# Reading mutations in a minibinder for a YbgC/FadM thioesterase

The starting design is a 73-residue minibinder that lays its third strand alongside a strand of its target and rests its second helix against the neighbouring surface. The target is a YbgC/FadM family acyl-CoA thioesterase from Nitrospirota.

Target sequence: MGHILKIRIYYEDTDCGGVVYYANYLRYVERARTEFLESRGVSLRALMDEGVYFVVAEASLKYLSPGRYGDILKIETTVDRVGPASIVFRHAISRDLSGEKLVEATVKLGCVSENMKPLRLRQNVLDAVTKGGGMS

Starting design: SKRIVGRYSTKMKDGSPAELAVDEDKGMGIEAEVTRRNFKEFERIVRAFFRKYKLDMKDLDKFLNALSEMLGN

Computed backbone of the complex, before any changes:
Amino acid sequence: MGHILKIRIYYEDTDCGGVVYYANYLRYVERARTEFLESRGVSLRALMDEGVYFVVAEASLKYLSPGRYGDILKIETTVDRVGPASIVFRHAISRDLSGEKLVEATVKLGCVSENMKPLRLRQNVLDAVTKGGGMS
Amino acid sequence: SKRIVGRYSTKMKDGSPAELAVDEDKGMGIEAEVTRRNFKEFERIVRAFFRKYKLDMKDLDKFLNALSEMLGN
């Protein structure tokens, strides 16, 4: 019950030795969370227009092996836990060709108002993060 | 499997663990629960580790800036 995002690594993602910058993985997993939700019918734009925002409350990161120029990264995103006003995503990044694990991340999102007050998750969000993809 | 050549484990003031490791190929393990409140303490811990093992401090700066932005600092 997850989502797969594939990202090709270009020179702009890497240092002069062709190694992906640590910071870029944070950006890749943010894109992966966005795609997870939007592929399940949650419009982040619509939520923002209604005054509903997600902020990162906690992050756990494990860098195992570097990604390199020319790699295609496979980012598997799953939901680890769901609270009344929070979602914990798990991300596993591997090199697509070999399956070598590169990065693992766990990110806790808090659902908040414009004033950073906790908000309960909307039902469409709950449905997206507690129901598997698949059935039409 | 890769040989670990450096590691550091501690608990931050809020009780959150911070575990750092580096292997022989300079692959980093950073396992920590990072929040807005503990970010500066986390930053100090990681910077000290990178300096001790002569890791790339410019790459670390970019990472810490991105993490800070992600946490809303």

The binder's strand makes backbone hydrogen bonds along the target stretch from Ala59 to Tyr63. On the binder's second helix, Phe63 sits among target Tyr22, Ala23, Leu26, Leu61 and Tyr63, while Leu67, Met70 and Leu71 cover a nonpolar patch formed by target Leu26 and Val56.

All structures and outcomes here are computed rather than measured, so real binding may differ. Each mutant is compared with the parent sequence, meaning the best design up to that point.

## 1. Ile30 to Val

Q: What happens when Ile30, on the binder's third strand, becomes Val?

A: Predicted affinity is about the same, and Ile stays. Val, one carbon shorter, keeps the backbone hydrogen bond to target Lys62 but no longer leans on target Tyr63, apparently at little cost.

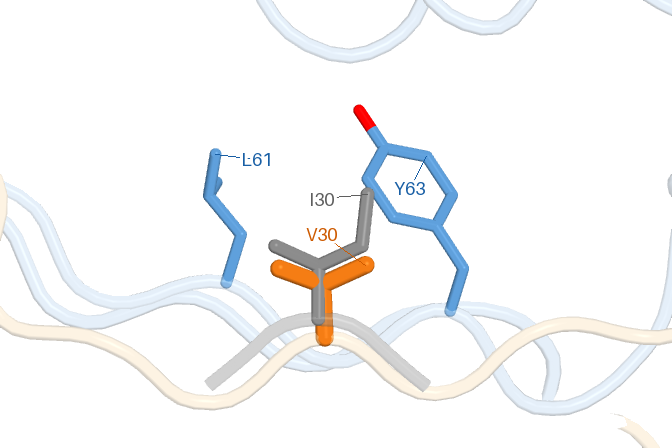
Ile30 to Val, with the old side chain in gray, the new one in orange, and target Leu61 and Tyr63 in blue. Only one of the repeated predictions is pictured each time, with dashes for its possible hydrogen bonds; the discussion ignores those that don't recur across predictions.

## 2. Met28 to Ile

Q: How does the mutation Met28 to Ile, earlier in that strand, fare?

A: There is no clear predicted gain or loss, so Met remains. Both nonpolar side chains lie against target Tyr22. The mutant adds a hydrogen bond from its backbone to that tyrosine, without evident benefit.

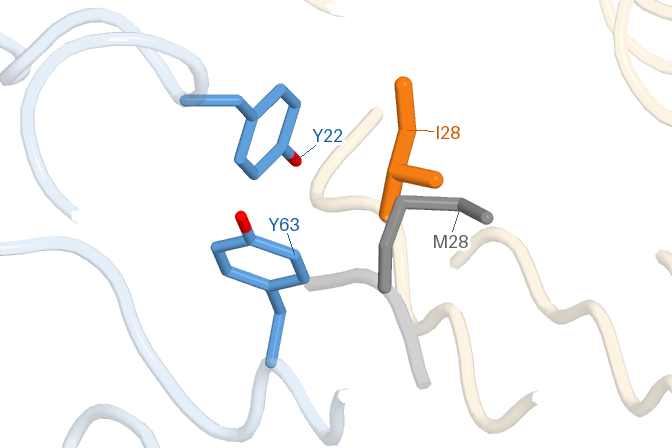
Met28 to Ile, beside target Tyr22 and Tyr63.

## 3. Ala66 to Glu

Q: What follows from changing Ala66 to Glu in the binder's second helix?

A: Predicted binding holds level, and Ala is kept. Ala touches target Ala23, whereas Glu reaches target Leu26 and forms a salt bridge with target Arg27. It also approaches target Glu30, whose repulsion may cancel the attraction.

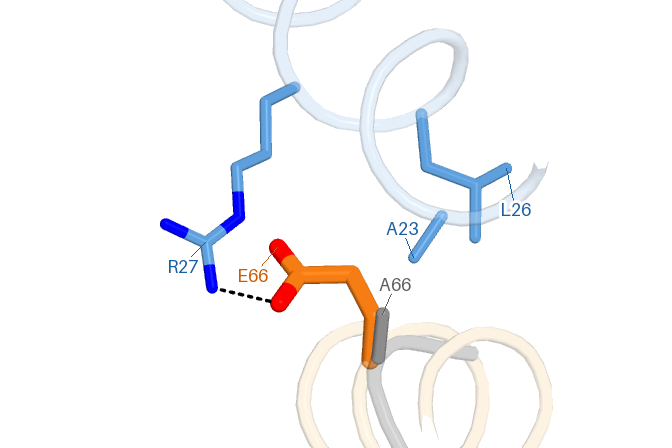
Ala66 to Glu, with target Ala23, Leu26 and Arg27.

## 4. Glu33 to Thr

Q: What is the effect of Glu33 to Thr on the binder's third strand?

A: Predicted affinity rises sharply, and Thr33 enters the parent sequence. Glu held a negative charge close to target Glu58. The small, neutral Thr rests against that residue and hydrogen bonds to target Ser60.

Relief of repulsion, the new bond and threonine's preference for strands probably all contribute. The gain comes even though binder Glu31 loses its salt bridge to target Lys62.

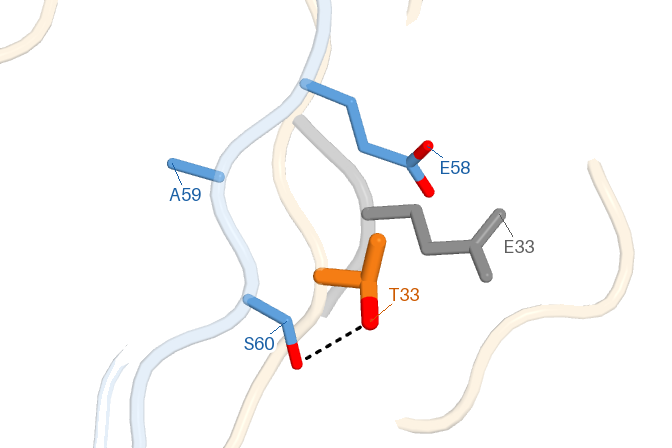
Glu33 to Thr, with target Glu58, Ala59 and Ser60.

## 5. Leu71 to Gly

Q: How does the binder respond to Leu71 to Gly, at the end of its second helix?

A: The predicted loss is large, and Leu stays. Leu covers target Val56, but the Gly mutant cannot be placed reliably on the target, so its contacts are unknown. Removing a nonpolar side chain and loosening the helix are both plausible causes.

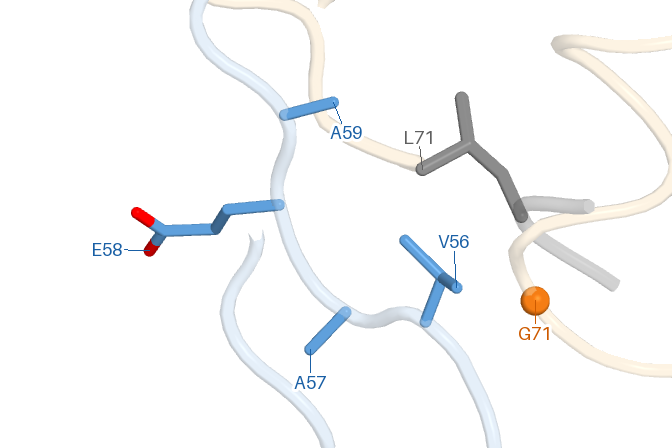
Leu71 to Gly, with target Val56, Ala57, Glu58 and Ala59.

## 6. Ala32 to Leu

Q: What does Ala32 to Leu do within the binder's third strand?

A: Predicted binding is weaker, so Ala is retained. Its backbone hydrogen bond to target Leu61 disappears in the mutant, where Leu only grazes target Ala59 and Ser60. Hydrogen bonds from binder Ile30 to target Tyr63 and from binder Thr33 to target Ser60 also go.

Binder Glu31 regains its salt bridge and binder Val34 settles against target Ala59, but the added bulk seems to disturb the strand pairing more than these can repay.

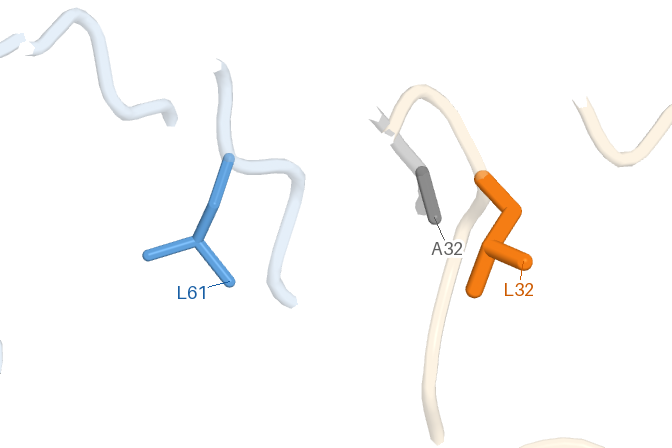
Ala32 to Leu, next to target Leu61.

## 7. Gly27 to Trp

Q: What comes of Gly27 to Trp, early in the binder's third strand?

A: This is a large predicted gain, and Trp27 is carried forward. Gly had no consistent contact, while the broad indole ring lies against target Tyr22, Tyr63, Ser65 and Pro66.

Burying this ring-rich surface likely outweighs the changes elsewhere. Binder Met28 and Phe63 lose packing against target Tyr22 and Ala23, respectively, and binder Asp59 gives up a hydrogen bond to target Tyr22 and nears target Asp15.

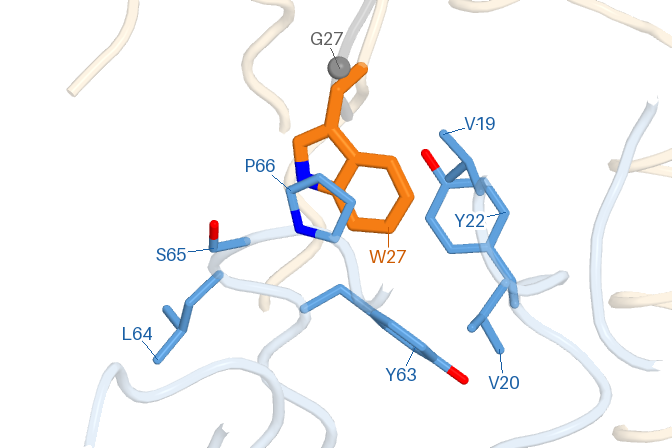
Gly27 to Trp, with target residues including Tyr22, Tyr63, Ser65 and Pro66.

## 8. Asp59 to Glu

Q: What happens with Asp59 to Glu in the binder's second helix?

A: Predicted affinity hardly moves, and Asp remains. Either acid sits against target Tyr21 and Tyr22, near the like charge of target Asp15. The longer Glu hydrogen bonds to the backbone of that Tyr22, while binder Lys62 loses contact with target Tyr21.

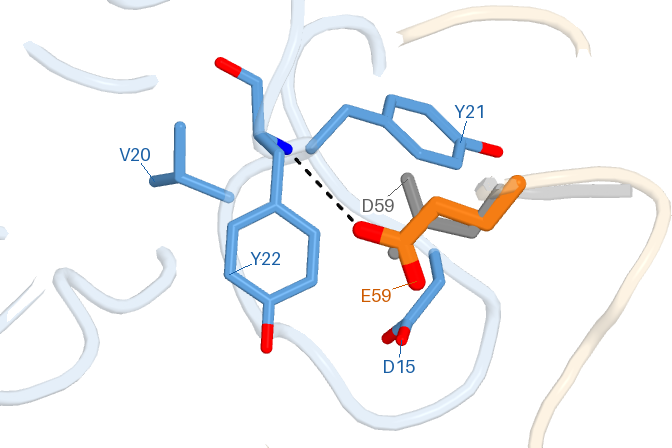
Asp59 to Glu, with target Asp15, Val20, Tyr21 and Tyr22.

## 9. Leu71 to Phe

Q: How does Leu71 to Phe fare at the end of that helix?

A: Predicted binding is essentially unchanged, so Leu is kept. In this parent sequence Leu only brushes target Val56, Ala57 and Glu58, and Phe meets them more fully. A sizeable nonpolar side chain appears sufficient, with little reward for extra bulk.

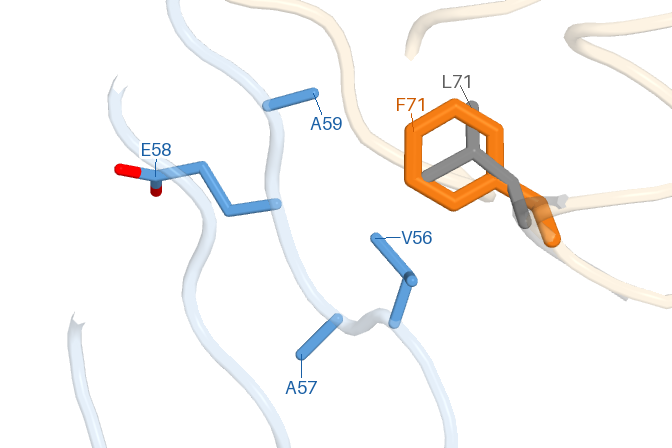
Leu71 to Phe, with target Val56, Ala57, Glu58 and Ala59.

## 10. Ile30 to Leu

Q: What is the result of Ile30 to Leu on the binder's third strand?

A: Predicted binding is stronger, and Leu30 joins the parent sequence. Both residues lie against target Tyr63 and hydrogen bond to its backbone. Leu drops the contact with target Tyr22, and binder Glu31 recovers its salt bridge to target Lys62. Leu's different branching may fit better alongside binder Trp27, though the contacts do not clearly explain the gain.

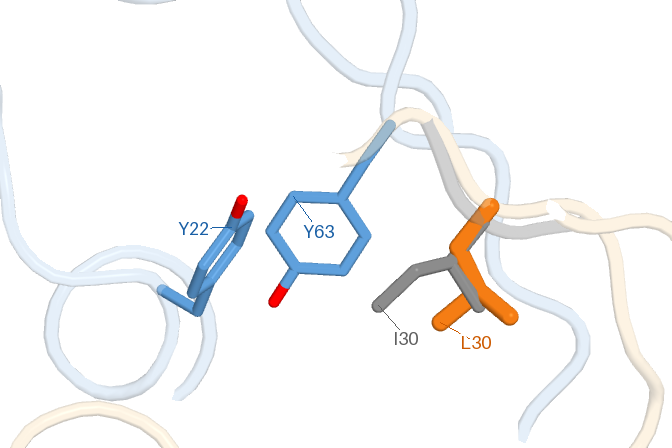
Ile30 to Leu, beside target Tyr22 and Tyr63.

## 11. Leu71 to Arg

Q: What follows from Leu71 to Arg in the binder's second helix?

A: Predicted affinity falls, and Leu stays. Packing of this position against target Val56 is lost. Instead, the backbones of binder Arg71 and Gly72 hydrogen bond to target Arg33, binder Asn73 meets target Leu44, and binder Glu31 loses its salt bridge. A charged side chain seems a poor substitute on this nonpolar patch.

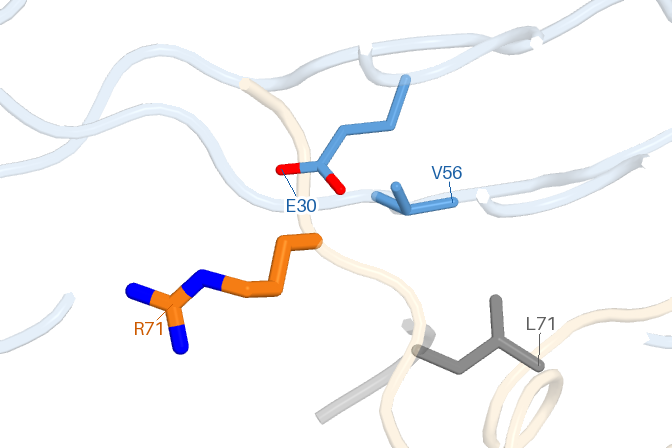
Leu71 to Arg, with the old binder laid onto the new pose and target Glu30 and Val56 shown.

## 12. Ala66 to Arg

Q: What does Ala66 to Arg do in the same helix?

A: Neither a gain nor a loss is predicted, and Ala remains. Arg trades target Ala23 for Leu26 and Arg27, forming a salt bridge with target Glu30 while facing the positive charge of that Arg27. This mirrors the Glu66 mutant: either charge finds both a partner and an opponent.

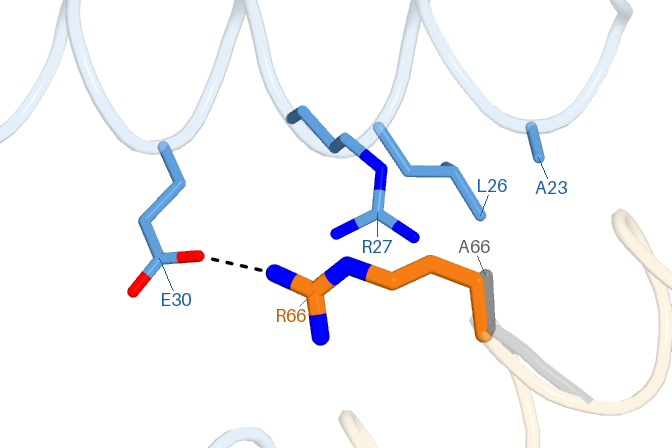
Ala66 to Arg, with target Ala23, Leu26, Arg27 and Glu30.

## 13. Asp59 to Glu

Q: How does Asp59 to Glu behave now that the binder carries Leu30?

A: Predicted affinity is again steady, so Asp is kept. Glu adds the hydrogen bond to the backbone of target Tyr22, this time with no contact lost elsewhere. Its charge still lies near target Asp15, and the bond alone appears to be worth little.

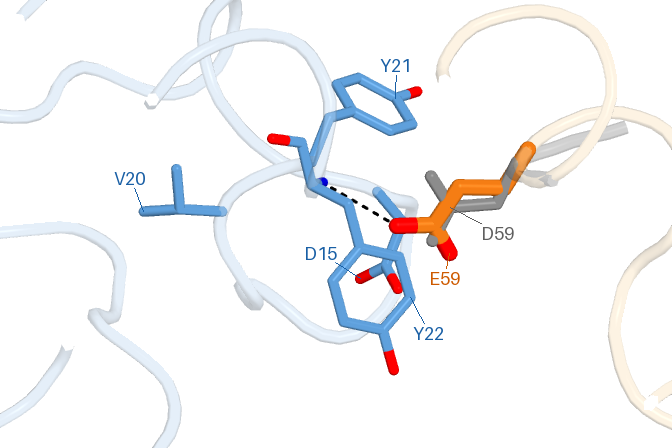
Asp59 to Glu, shown with target Asp15, Val20, Tyr21 and Tyr22.

## 14. Glu31 to Ile

Q: What is the effect of Glu31 to Ile on the binder's third strand?

A: The mutant about matches the parent sequence in predicted binding, and Glu stays. Ile still lies along target Lys62 but cannot form a salt bridge. That charge pair may be dispensable, or isoleucine's liking for strands may compensate.

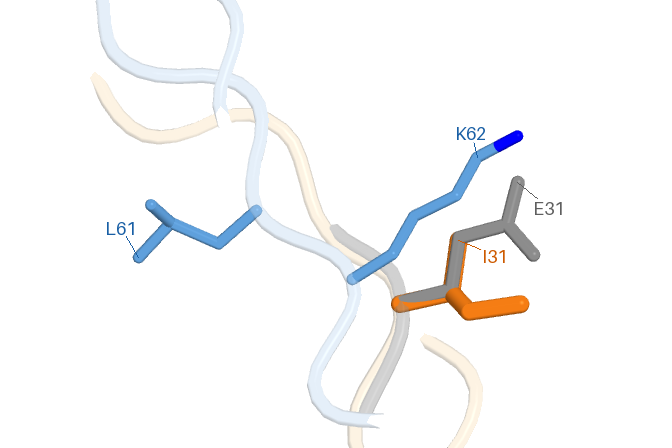
Glu31 to Ile, beside target Leu61 and Lys62.

## 15. Ala32 to Glu

Q: What comes of Ala32 to Glu at the next strand position?

A: Predicted binding is far weaker, and Ala is retained. The backbone hydrogen bond to target Leu61 survives, and binder Leu30 even gains contact with that leucine, so the contacts do not explain the loss. Possibly there is little room here, and burying a charge adds a further cost.

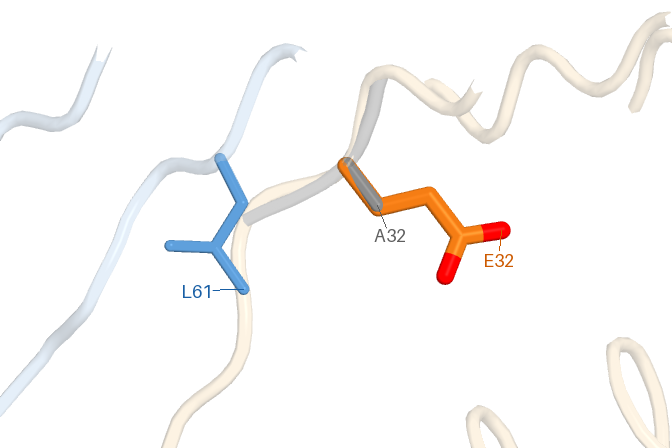
Ala32 to Glu, next to target Leu61.

## 16. Arg36 to Lys

Q: How does Arg36 to Lys fare in the binder's first helix?

A: Little changes in predicted affinity, so Arg remains. Arg skims target Val56 and Ala57, and Lys skims only the latter. The mutation preserves the charge at a position that seems peripheral.

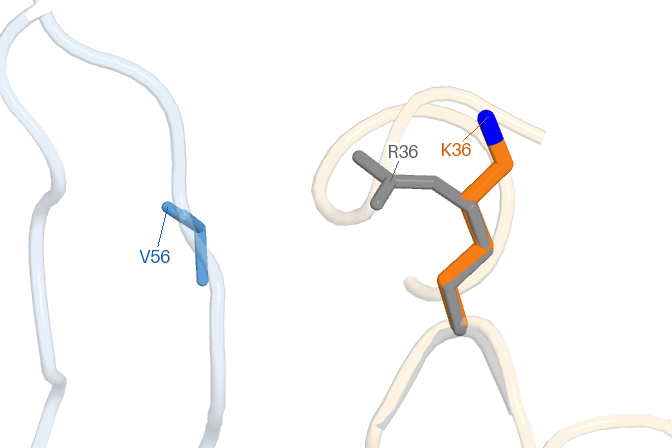
Arg36 to Lys, near target Val56.

## 17. Lys62 to Tyr

Q: What happens with Lys62 to Tyr in the binder's second helix?

A: Predicted binding stays about level, and Lys is kept. Tyr preserves the contact with target Tyr21, extends to target Ala23 and Arg27, and hydrogen bonds to target Asn24 and Arg27. These additions may only repay the cost of stripping water from polar groups.

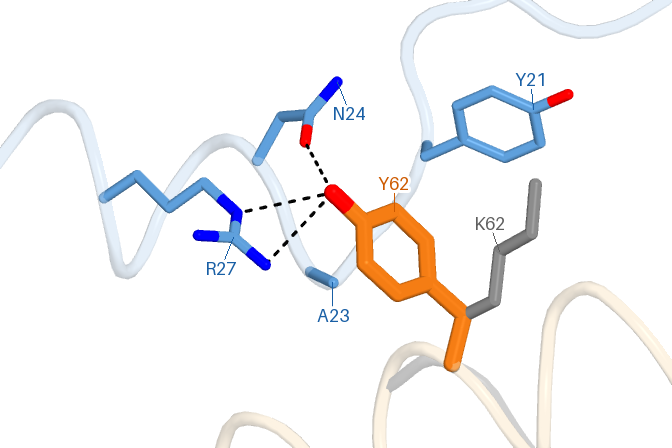
Binder Lys62 to Tyr, with target Tyr21, Ala23, Asn24 and Arg27.

## What this target wants from a binder

The best design overall combines Glu33 to Thr, Gly27 to Trp and Ile30 to Leu. Its predicted binding is far stronger than that of the starting design, and its interface is modelled with confidence.

Final design: SKRIVGRYSTKMKDGSPAELAVDEDKWMGLEATVTRRNFKEFERIVRAFFRKYKLDMKDLDKFLNALSEMLGN

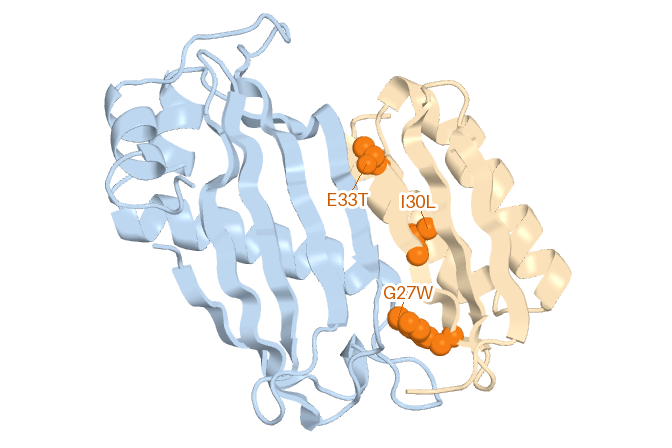
The final complex, with the target in pale blue, the binder in pale orange and side chains that differ from the start as orange spheres.

The predictions favor a binder strand whose backbone at positions 30, 32 and 34 pairs with target Tyr63, Leu61 and Ala59. Along it, they prefer a large aromatic such as Trp at 27, Leu at 30, a small Ala at 32, and a neutral hydrogen bonder such as Thr at 33.

On the binder's second helix, they favor a sizeable nonpolar residue at 71, either Leu or Phe, against target Val56. Binder Phe63, Leu67 and Met70 complete the modelled nonpolar face, although no mutant tests them.

The choices to avoid, by these predictions, are an acid at binder position 33 facing target Glu58, bulk or negative charge at 32, and Gly or Arg at 71. The mutations tried at binder positions 28, 31, 36, 59, 62 and 66 leave predicted affinity about the same, even when they add a hydrogen bond or salt bridge.